Side-chain swaps in an antibody Fv designed against the toxin RelE

The target was the addiction module toxin RelE from Campylobacterota: MAKIEYIPNFAKKIKKLNKKNKNLLNDIKELVKVLEKEPTTGIFLGNDIYKIRIANSSKHIGKRGGFRVITYYVDENEIIYLIEMYEKNSIENISIKKLTEIIEKEIINN

The starting binder was an antibody Fv: VH: QVQLQHSGGGLEQPGGSLRISCAASGFFFAIQSMSWVRQAPGKGLQWVSTIGARTGAAHYADSVRGRFTVSRDTSKNMVYLQMNSLRVEDTALYYCVKISHNESFWGQGTLVTVSS VL: DIQMTQSPATLSVSPGETVTLSCRASQSVSSRLAWYRHKAGQAPMILVSGASIRASGAPARFSGSGYGTEFTLTITSLQSEDFAVYYCLQYYTSTWTFGQGTKVEVK

Binder residues are labelled HC (heavy chain) or LC (light chain) and numbered sequentially along each chain, not by an antibody scheme. Unlabelled residues belong to the target. All structures were modelled, and every statement about binding is a prediction drawn from those models rather than a measurement.

The site combined an acidic stretch at Asp75, Glu76 and Glu78, a largely aromatic surface of Phe44, Tyr50, Tyr72 and Tyr73 near Asp48, a loop from Glu38 to Thr40, and a helix bearing Thr100, Ile103 and Ile108. In the starting design, HC Phe28 and HC Ile31 of CDR-H1 lay against that helix, while CDR-H2 met Glu76 and CDR-H3 reached Asp48 and the aromatic surface. Each design was built from and compared with the reference, meaning the best design so far, initially the starting Fv.

The first design carried HC Ile31Val/Thr55Leu/Lys98Asp, and computed binding went down sharply. No reliable pose emerged. HC Lys98 had formed a salt bridge with Asp48, so an aspartate probably turned attraction into repulsion. Shortening HC Ile31 may also have loosened its packing on Tyr72 and Ile108, but the effects could not be separated.

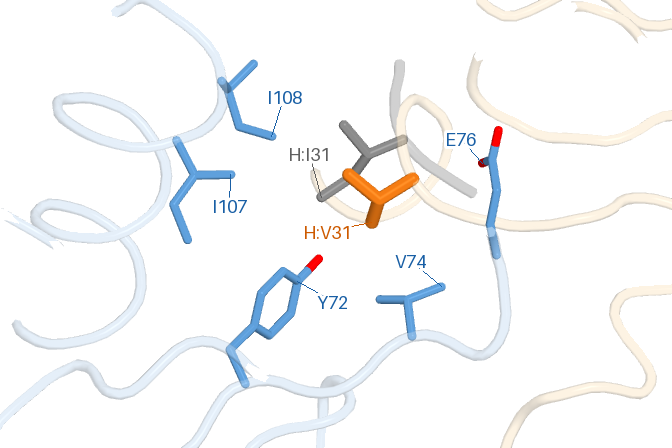
HC Ile31Val is overlaid on the earlier pose near Tyr72 and Ile108, with the old side chain gray, the new one orange and target residues blue. Dashes in these pictures mark polar contacts in a single prediction; a bond that most other predictions lack is treated as absent in the text.

With HC Glu103Arg alone, computed binding went down. The glutamate had rested on Phe44, and the variant could not be placed with confidence. That contact did not explain why a positive charge fared worse at a fairly acidic site.

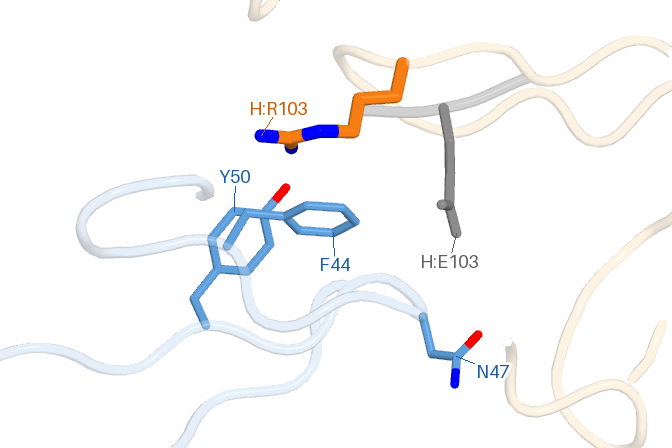
HC Glu103Arg is shown with Phe44, Asn47 and Tyr50.

HC Asn102Trp lowered computed binding. The asparagine had packed against Phe44 and hydrogen-bonded to Tyr50. A bulky indole may not have fitted that arrangement, although the new model was too uncertain to show this.

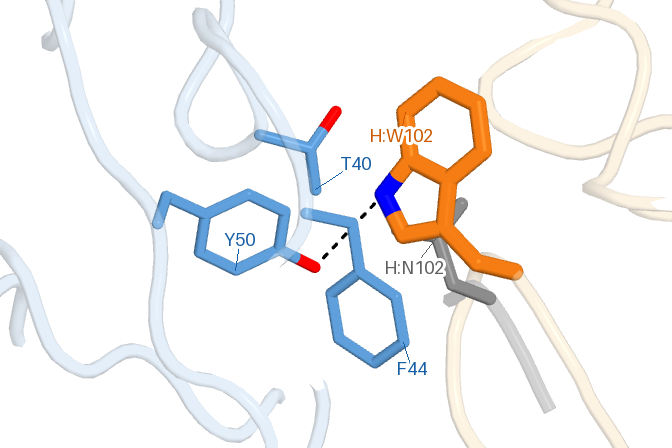
HC Asn102Trp is shown beside Thr40, Phe44 and Tyr50.

Combining HC Ser33Lys/Ser100Tyr/Asn102Ser sent computed binding far down, leaving no dependable pose. The swaps replaced both HC Ser100, a hydrogen-bond partner of Asp48, and HC Asn102, a partner of Tyr50. They also put a long lysine where HC Ser33 had grazed Glu76. Lost polar contacts and crowding were both plausible causes.

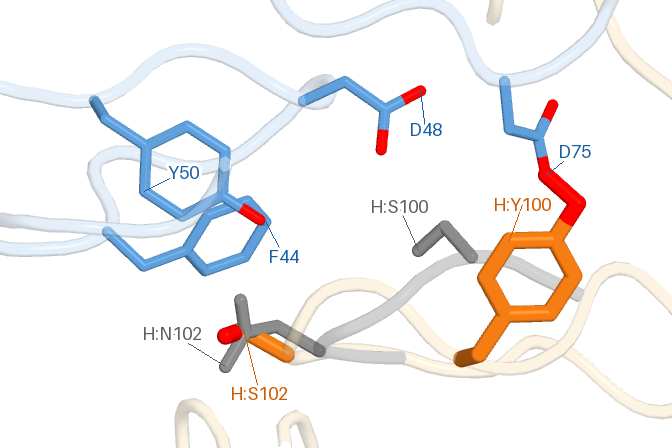
HC Ser100Tyr/Asn102Ser is shown with Phe44, Asp48, Tyr50 and Asp75.

HC Phe28Ile/Gly52Ser with LC Ser56Val left computed binding about level. HC Ile28 kept the contact with Thr100 and gave up Ile103 and Ile108, instead meeting Asn47 through packing and a backbone hydrogen bond. HC Ser52 hydrogen-bonded to Glu76, and LC Val56 lay on Phe44 as the serine had. Gains and losses may have cancelled, and the reference was retained.

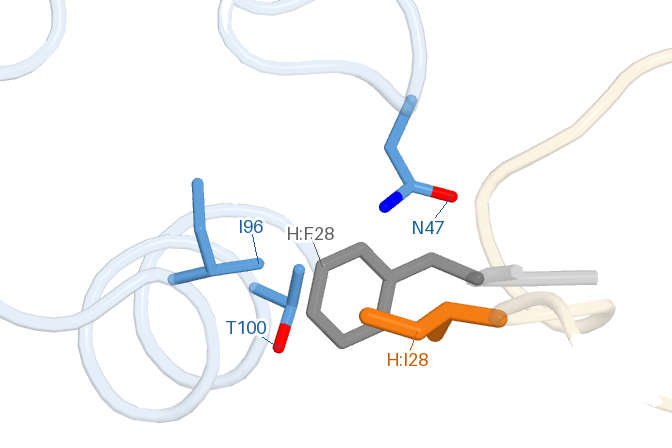
HC Phe28Ile is shown near Asn47, Ile96 and Thr100, with the old binder overlaid on the new pose.

For HC Phe28Ile/Arg54Ser/Ser100Phe, computed binding dropped steeply, and the pose was unresolved. HC Ile28 had just been tolerated in other company, which pointed toward its partners here. HC Phe100 lacked the hydroxyl that had bonded to Asp48, and HC Ser54 removed a positive side chain that had brushed Asn77, Tyr81 and Ile107.

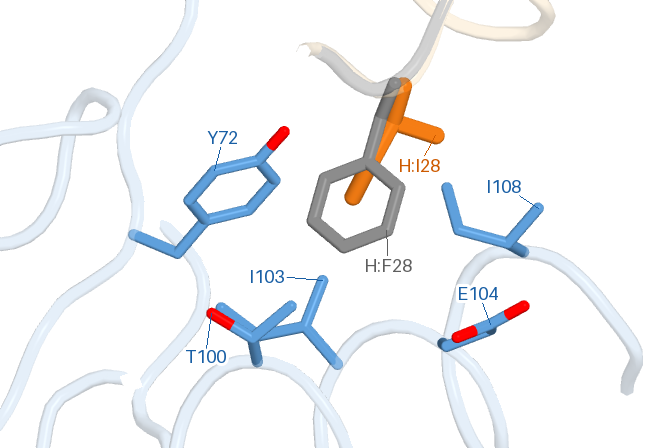
HC Phe28Ile is overlaid on the earlier pose beside Tyr72, Thr100, Ile103 and Ile108.

The pair HC Ile99Gly/Asn102Trp took computed binding a long way down. HC Ile99 had made no lasting target contact, so any effect of the glycine was probably on the shape or mobility of CDR-H3. The tryptophan again replaced the asparagine bonded to Tyr50, and no trustworthy pose resulted.

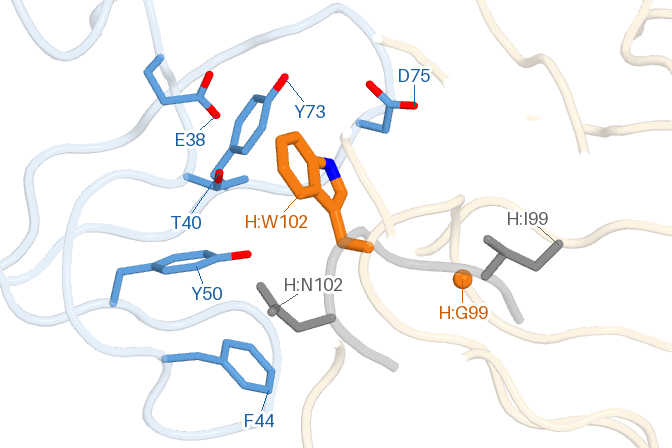
HC Ile99Gly/Asn102Trp is overlaid on the earlier pose with Thr40, Phe44, Tyr50 and Asp75.

After HC Gly52Met, computed binding was essentially unchanged. The methionine packed against Glu76, which the glycine had scarcely reached, and LC Trp96 also came to rest there. The position evidently had room, but nonpolar contact with a charged residue seemed to offer little. The swap was not kept.

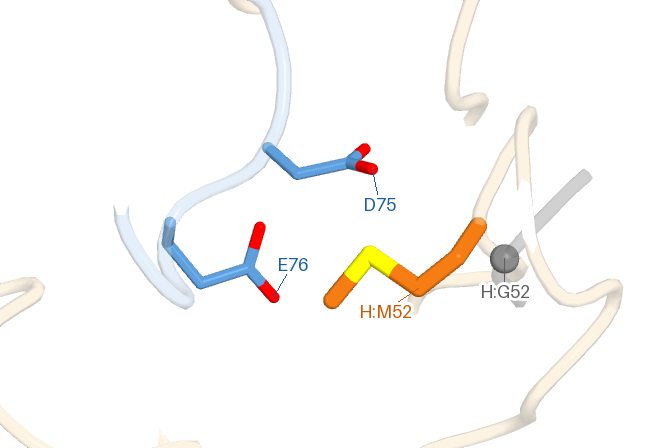
HC Gly52Met is shown with Asp75 and Glu76, with the old binder overlaid on the new pose.

HC Ala53Glu brought computed binding down heavily. The alanine's backbone had hydrogen-bonded to Glu76, so the swap would have set one carboxylate near another. Repulsion was a likely cause, though there was no reliable pose to confirm it.

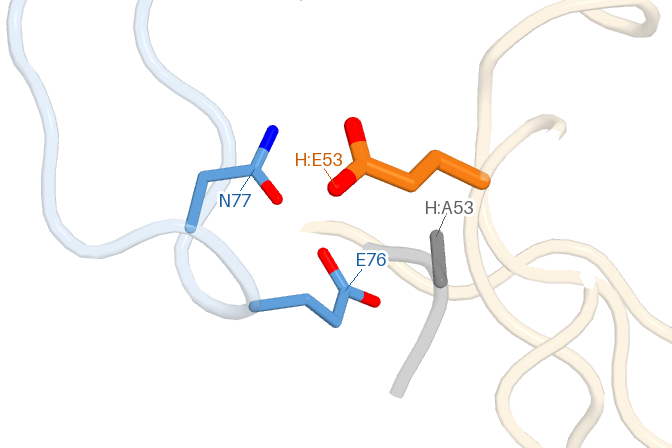
HC Ala53Glu is shown next to Glu76 and Asn77.

In the design with HC Ser33Gly/Ala53Gly, computed binding went down and the placement became uncertain. Both original residues had bordered Glu76. Glycine can still make backbone hydrogen bonds, so the cost may have come from losing the serine hydroxyl or from loosening two loops at once.

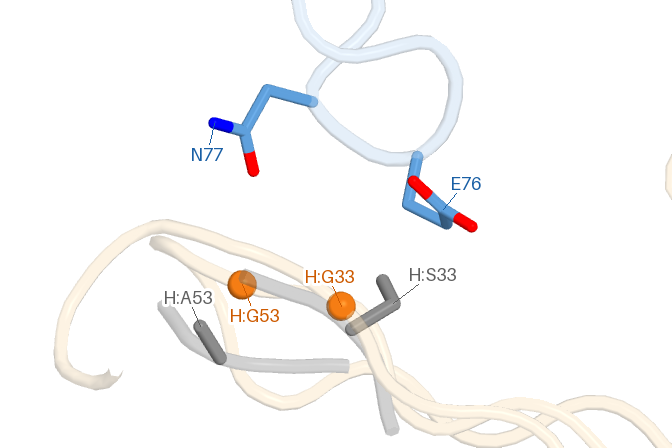
HC Ser33Gly/Ala53Gly is shown with Glu76 and Asn77.

HC Ser100Asn/Glu103Arg with LC Ser94Arg raised computed binding, and this design became the reference. The pose shifted. HC Asn100 kept the hydrogen bond to Asp48, added one to Tyr50 and packed against Thr40 and Tyr73, consistent with the longer reach of an amide that both donates and accepts. HC Gln32 gained bonds to Asp48, Tyr72 and the Tyr73 backbone, while HC His101 lost its packing on Thr40, Tyr73 and Asp75. HC Arg103, unfavorable alone, lay on Phe44, and LC Arg94 had no persistent contact. The added positive charge may have suited the acidic site, but no single swap could be credited.

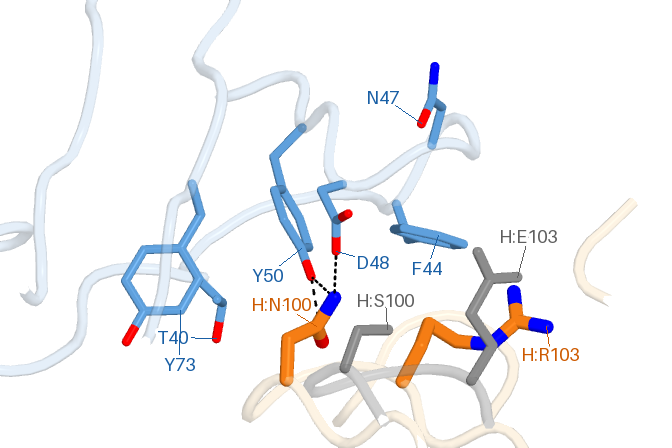
HC Ser100Asn/Glu103Arg is shown with Thr40, Phe44, Asp48, Tyr50 and Tyr73.

When HC Ser33Ala/Asn100Gly and LC Gly50Ile were introduced, computed binding fell sharply, with no credible pose. In the reference, HC Ser33 had hydrogen-bonded to Asp75 through both side chain and backbone. Removing its hydroxyl along with the HC Asn100 amide probably dismantled much of the polar network, and LC Ile50 may have crowded Glu38.

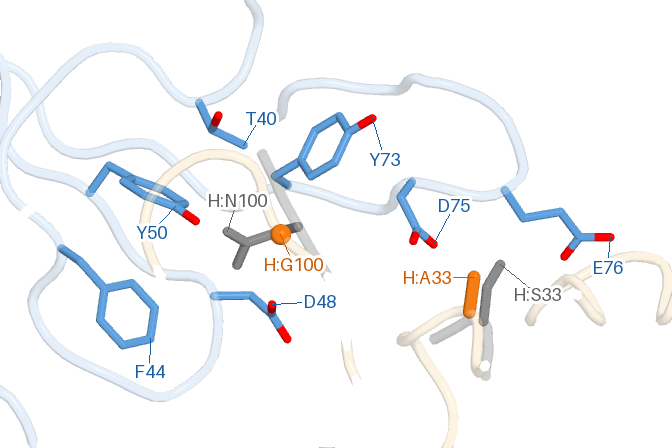
HC Ser33Ala/Asn100Gly is overlaid on the earlier pose near Asp48, Tyr50, Tyr73 and Asp75.

With HC His101Gly, computed binding went up, and the swap was carried forward. Since the shift in pose, the histidine had only skimmed Glu38, Thr40 and Tyr73, and the glycine made no stable contact. Hydrogen bonds from HC Asn102 to the Gly42 backbone and from LC Tyr91 to Glu38 disappeared. The contacts therefore did not explain the gain, although relief of loop strain was possible.

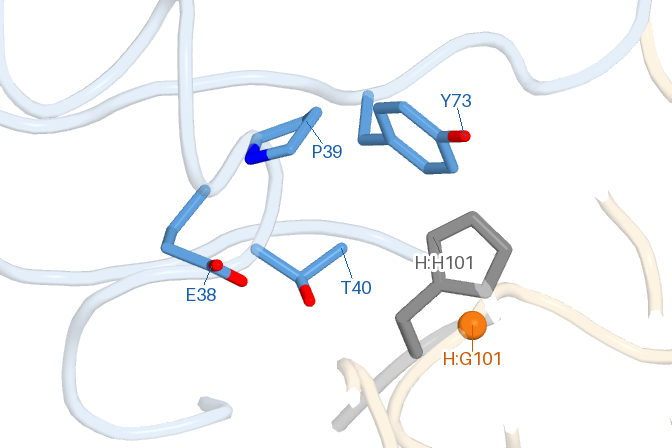
HC His101Gly is shown beside Glu38, Pro39, Thr40 and Tyr73.

HC Arg54Ile drove computed binding far down and left the pose undefined. By this stage the arginine bonded to Glu76 through its own backbone and to the Ile107 backbone through its side chain. Isoleucine could not supply the latter bond, which probably broke a link between the target's acidic loop and its helix.

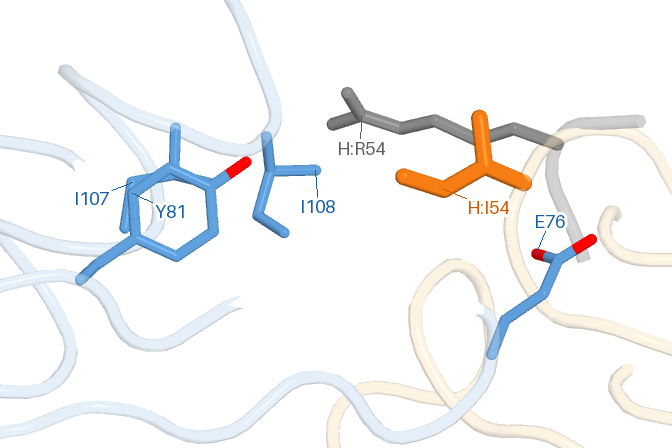
HC Arg54Ile is overlaid on the earlier pose with Glu76, Tyr81, Ile107 and Ile108.

On swapping in HC Phe28Trp, computed binding went down. The tryptophan retained the packing on Asn47, Tyr72 and the helix, reached Ile49 and hydrogen-bonded to Glu104. However, the backbone bond to Asn47 was lost, as were bonds from the HC Ser33 backbone to Asp75, HC Asn100 to Tyr50 and HC Asn102 to the Thr40 backbone. The larger ring seemed to gain local contact at the expense of the wider fit.

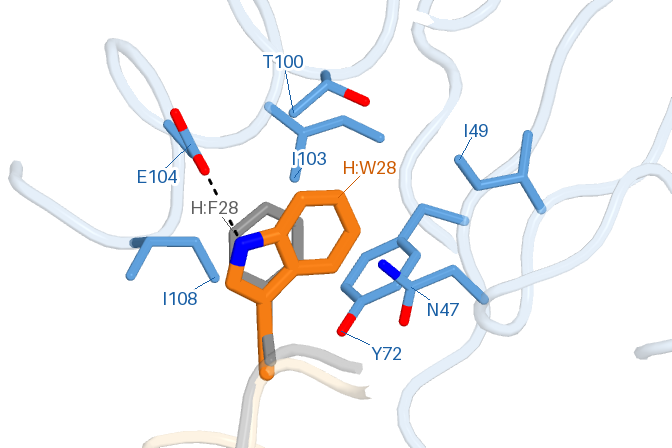
HC Phe28Trp is shown with Asn47, Ile49, Tyr72, Glu104 and Ile108.

HC Ala53Gly, this time alone, moved computed binding up and was kept. The backbone bond to Glu76 remained, the HC Thr55 backbone gained another, and LC Arg94 bonded to Asn77. HC Asn100 lost its bond to Tyr50, and HC Asn102 its bond to the Thr40 backbone. Glycine may have let CDR-H2 settle around Glu76. Its earlier showing with HC Ser33Gly could have reflected either that partner or the earlier pose.

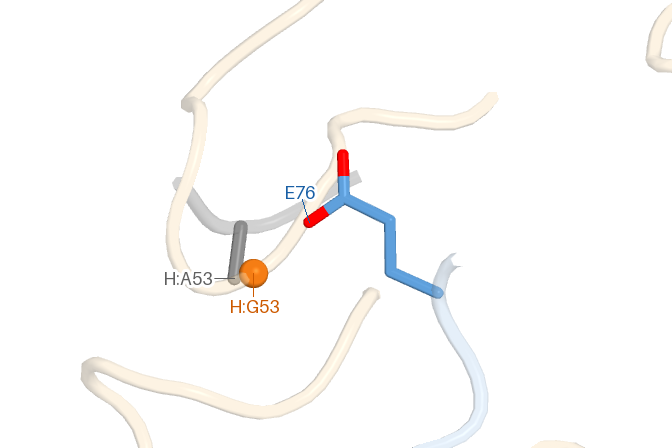
HC Ala53Gly is shown next to Glu76.

HC Ile99Gly/Asn102Trp was then repeated on this reference; computed binding went up, and both swaps were adopted. HC Trp102 traded the asparagine's hydrogen bond to Thr40 for packing along Glu38, Pro39 and Thr40, a surface suited to a broad, flat ring. HC Gly99 had no lasting contact. HC Arg103 gained a hydrogen bond to Tyr50 and LC Arg94 a salt bridge with Glu76, while HC Asn100 released Asp48 and bonded to Tyr73 instead of packing on it. The same pair had been very costly in the starting Fv. The intervening swaps had moved HC Asn102 from Phe44 and Tyr50 toward Thr40, which probably made room for the indole.

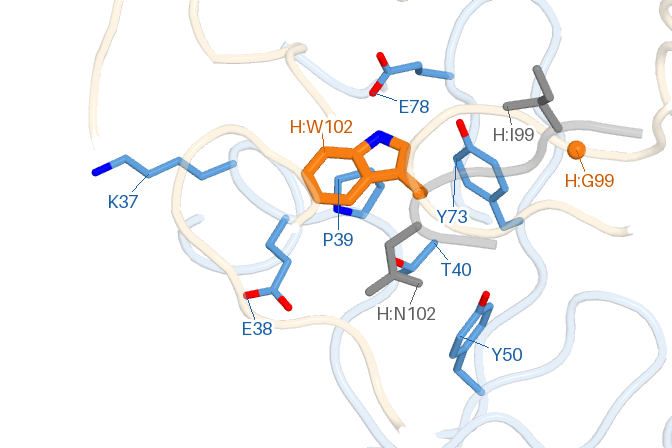
HC Ile99Gly/Asn102Trp is shown with Glu38, Pro39, Thr40, Tyr50 and Tyr73.

With HC Arg54Tyr, computed binding went down steeply, and the complex could not be modelled reliably. Although tyrosine can donate a hydrogen bond, its rigid ring probably could not reproduce the arginine's reach to the Ile107 backbone. Like isoleucine and serine, it also lacked the positive charge.

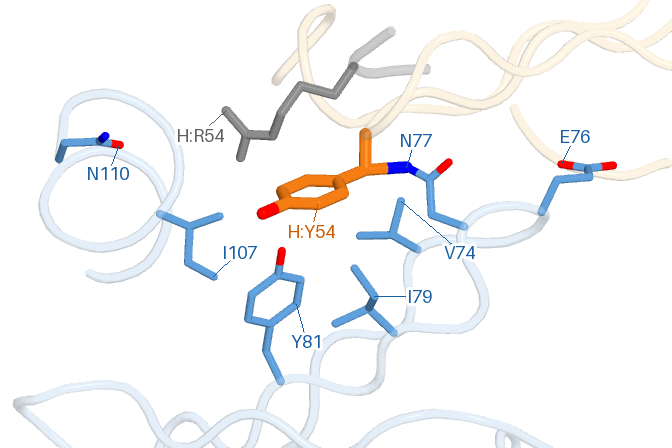
HC Arg54Tyr is shown with Glu76, Asn77, Tyr81 and Ile107.

The best design carried HC Ala53Gly/Ile99Gly/Ser100Asn/His101Gly/Asn102Trp/Glu103Arg and LC Ser94Arg. Its computed binding was far above that of the starting Fv, and its interface was predicted with confidence.

Its sequence was: VH: QVQLQHSGGGLEQPGGSLRISCAASGFFFAIQSMSWVRQAPGKGLQWVSTIGGRTGAAHYADSVRGRFTVSRDTSKNMVYLQMNSLRVEDTALYYCVKGNGWRSFWGQGTLVTVSS VL: DIQMTQSPATLSVSPGETVTLSCRASQSVSSRLAWYRHKAGQAPMILVSGASIRASGAPARFSGSGYGTEFTLTITSLQSEDFAVYYCLQYYTRTWTFGQGTKVEVK

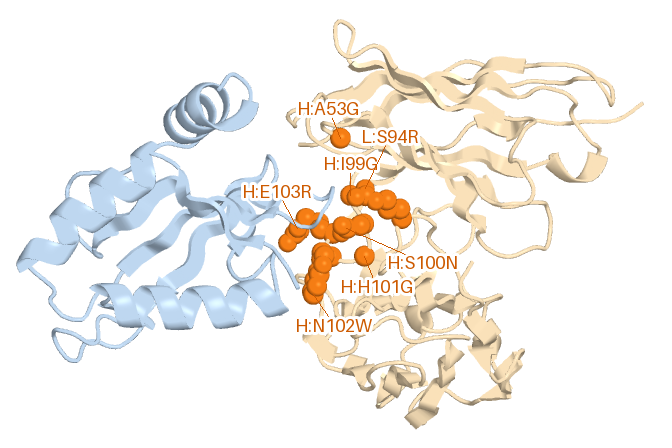
The whole final complex is shown with the target pale blue, the binder pale orange and the side chains that differ from the start as orange spheres.

Overall, the predictions favored moderately sized hydrophobic side chains against the target helix, supplied by HC Phe28 and HC Ile31, and positive or hydrogen-bonding groups facing the acidic residues. HC Lys98 paired with Asp48, LC Arg94 with Glu76 and LC Arg32 with Glu78. HC Gln32, HC Ser33 and HC Thr55 bonded to Asp48, Asp75 and Glu76 respectively, and HC Arg54 reached the Ile107 backbone. In CDR-H3, the favored combination placed the HC Asn100 amide at Tyr73, HC Arg103 and HC Phe105 on Phe44, and HC Trp102 on the loop around Pro39. HC Gly53, HC Gly99 and HC Gly101 may have helped the loops adopt this fit.

The predictions argued against acidic replacements for HC Ala53 or HC Lys98, replacing HC Arg54, enlarging HC Phe28, losing the HC Ser33 hydroxyl, and putting an aromatic residue or glycine at HC position 100, although several of these were tested only in combination. HC Trp102 and HC Arg103 were favored only alongside other swaps and in the shifted pose, so their predicted value depended on the loop around them.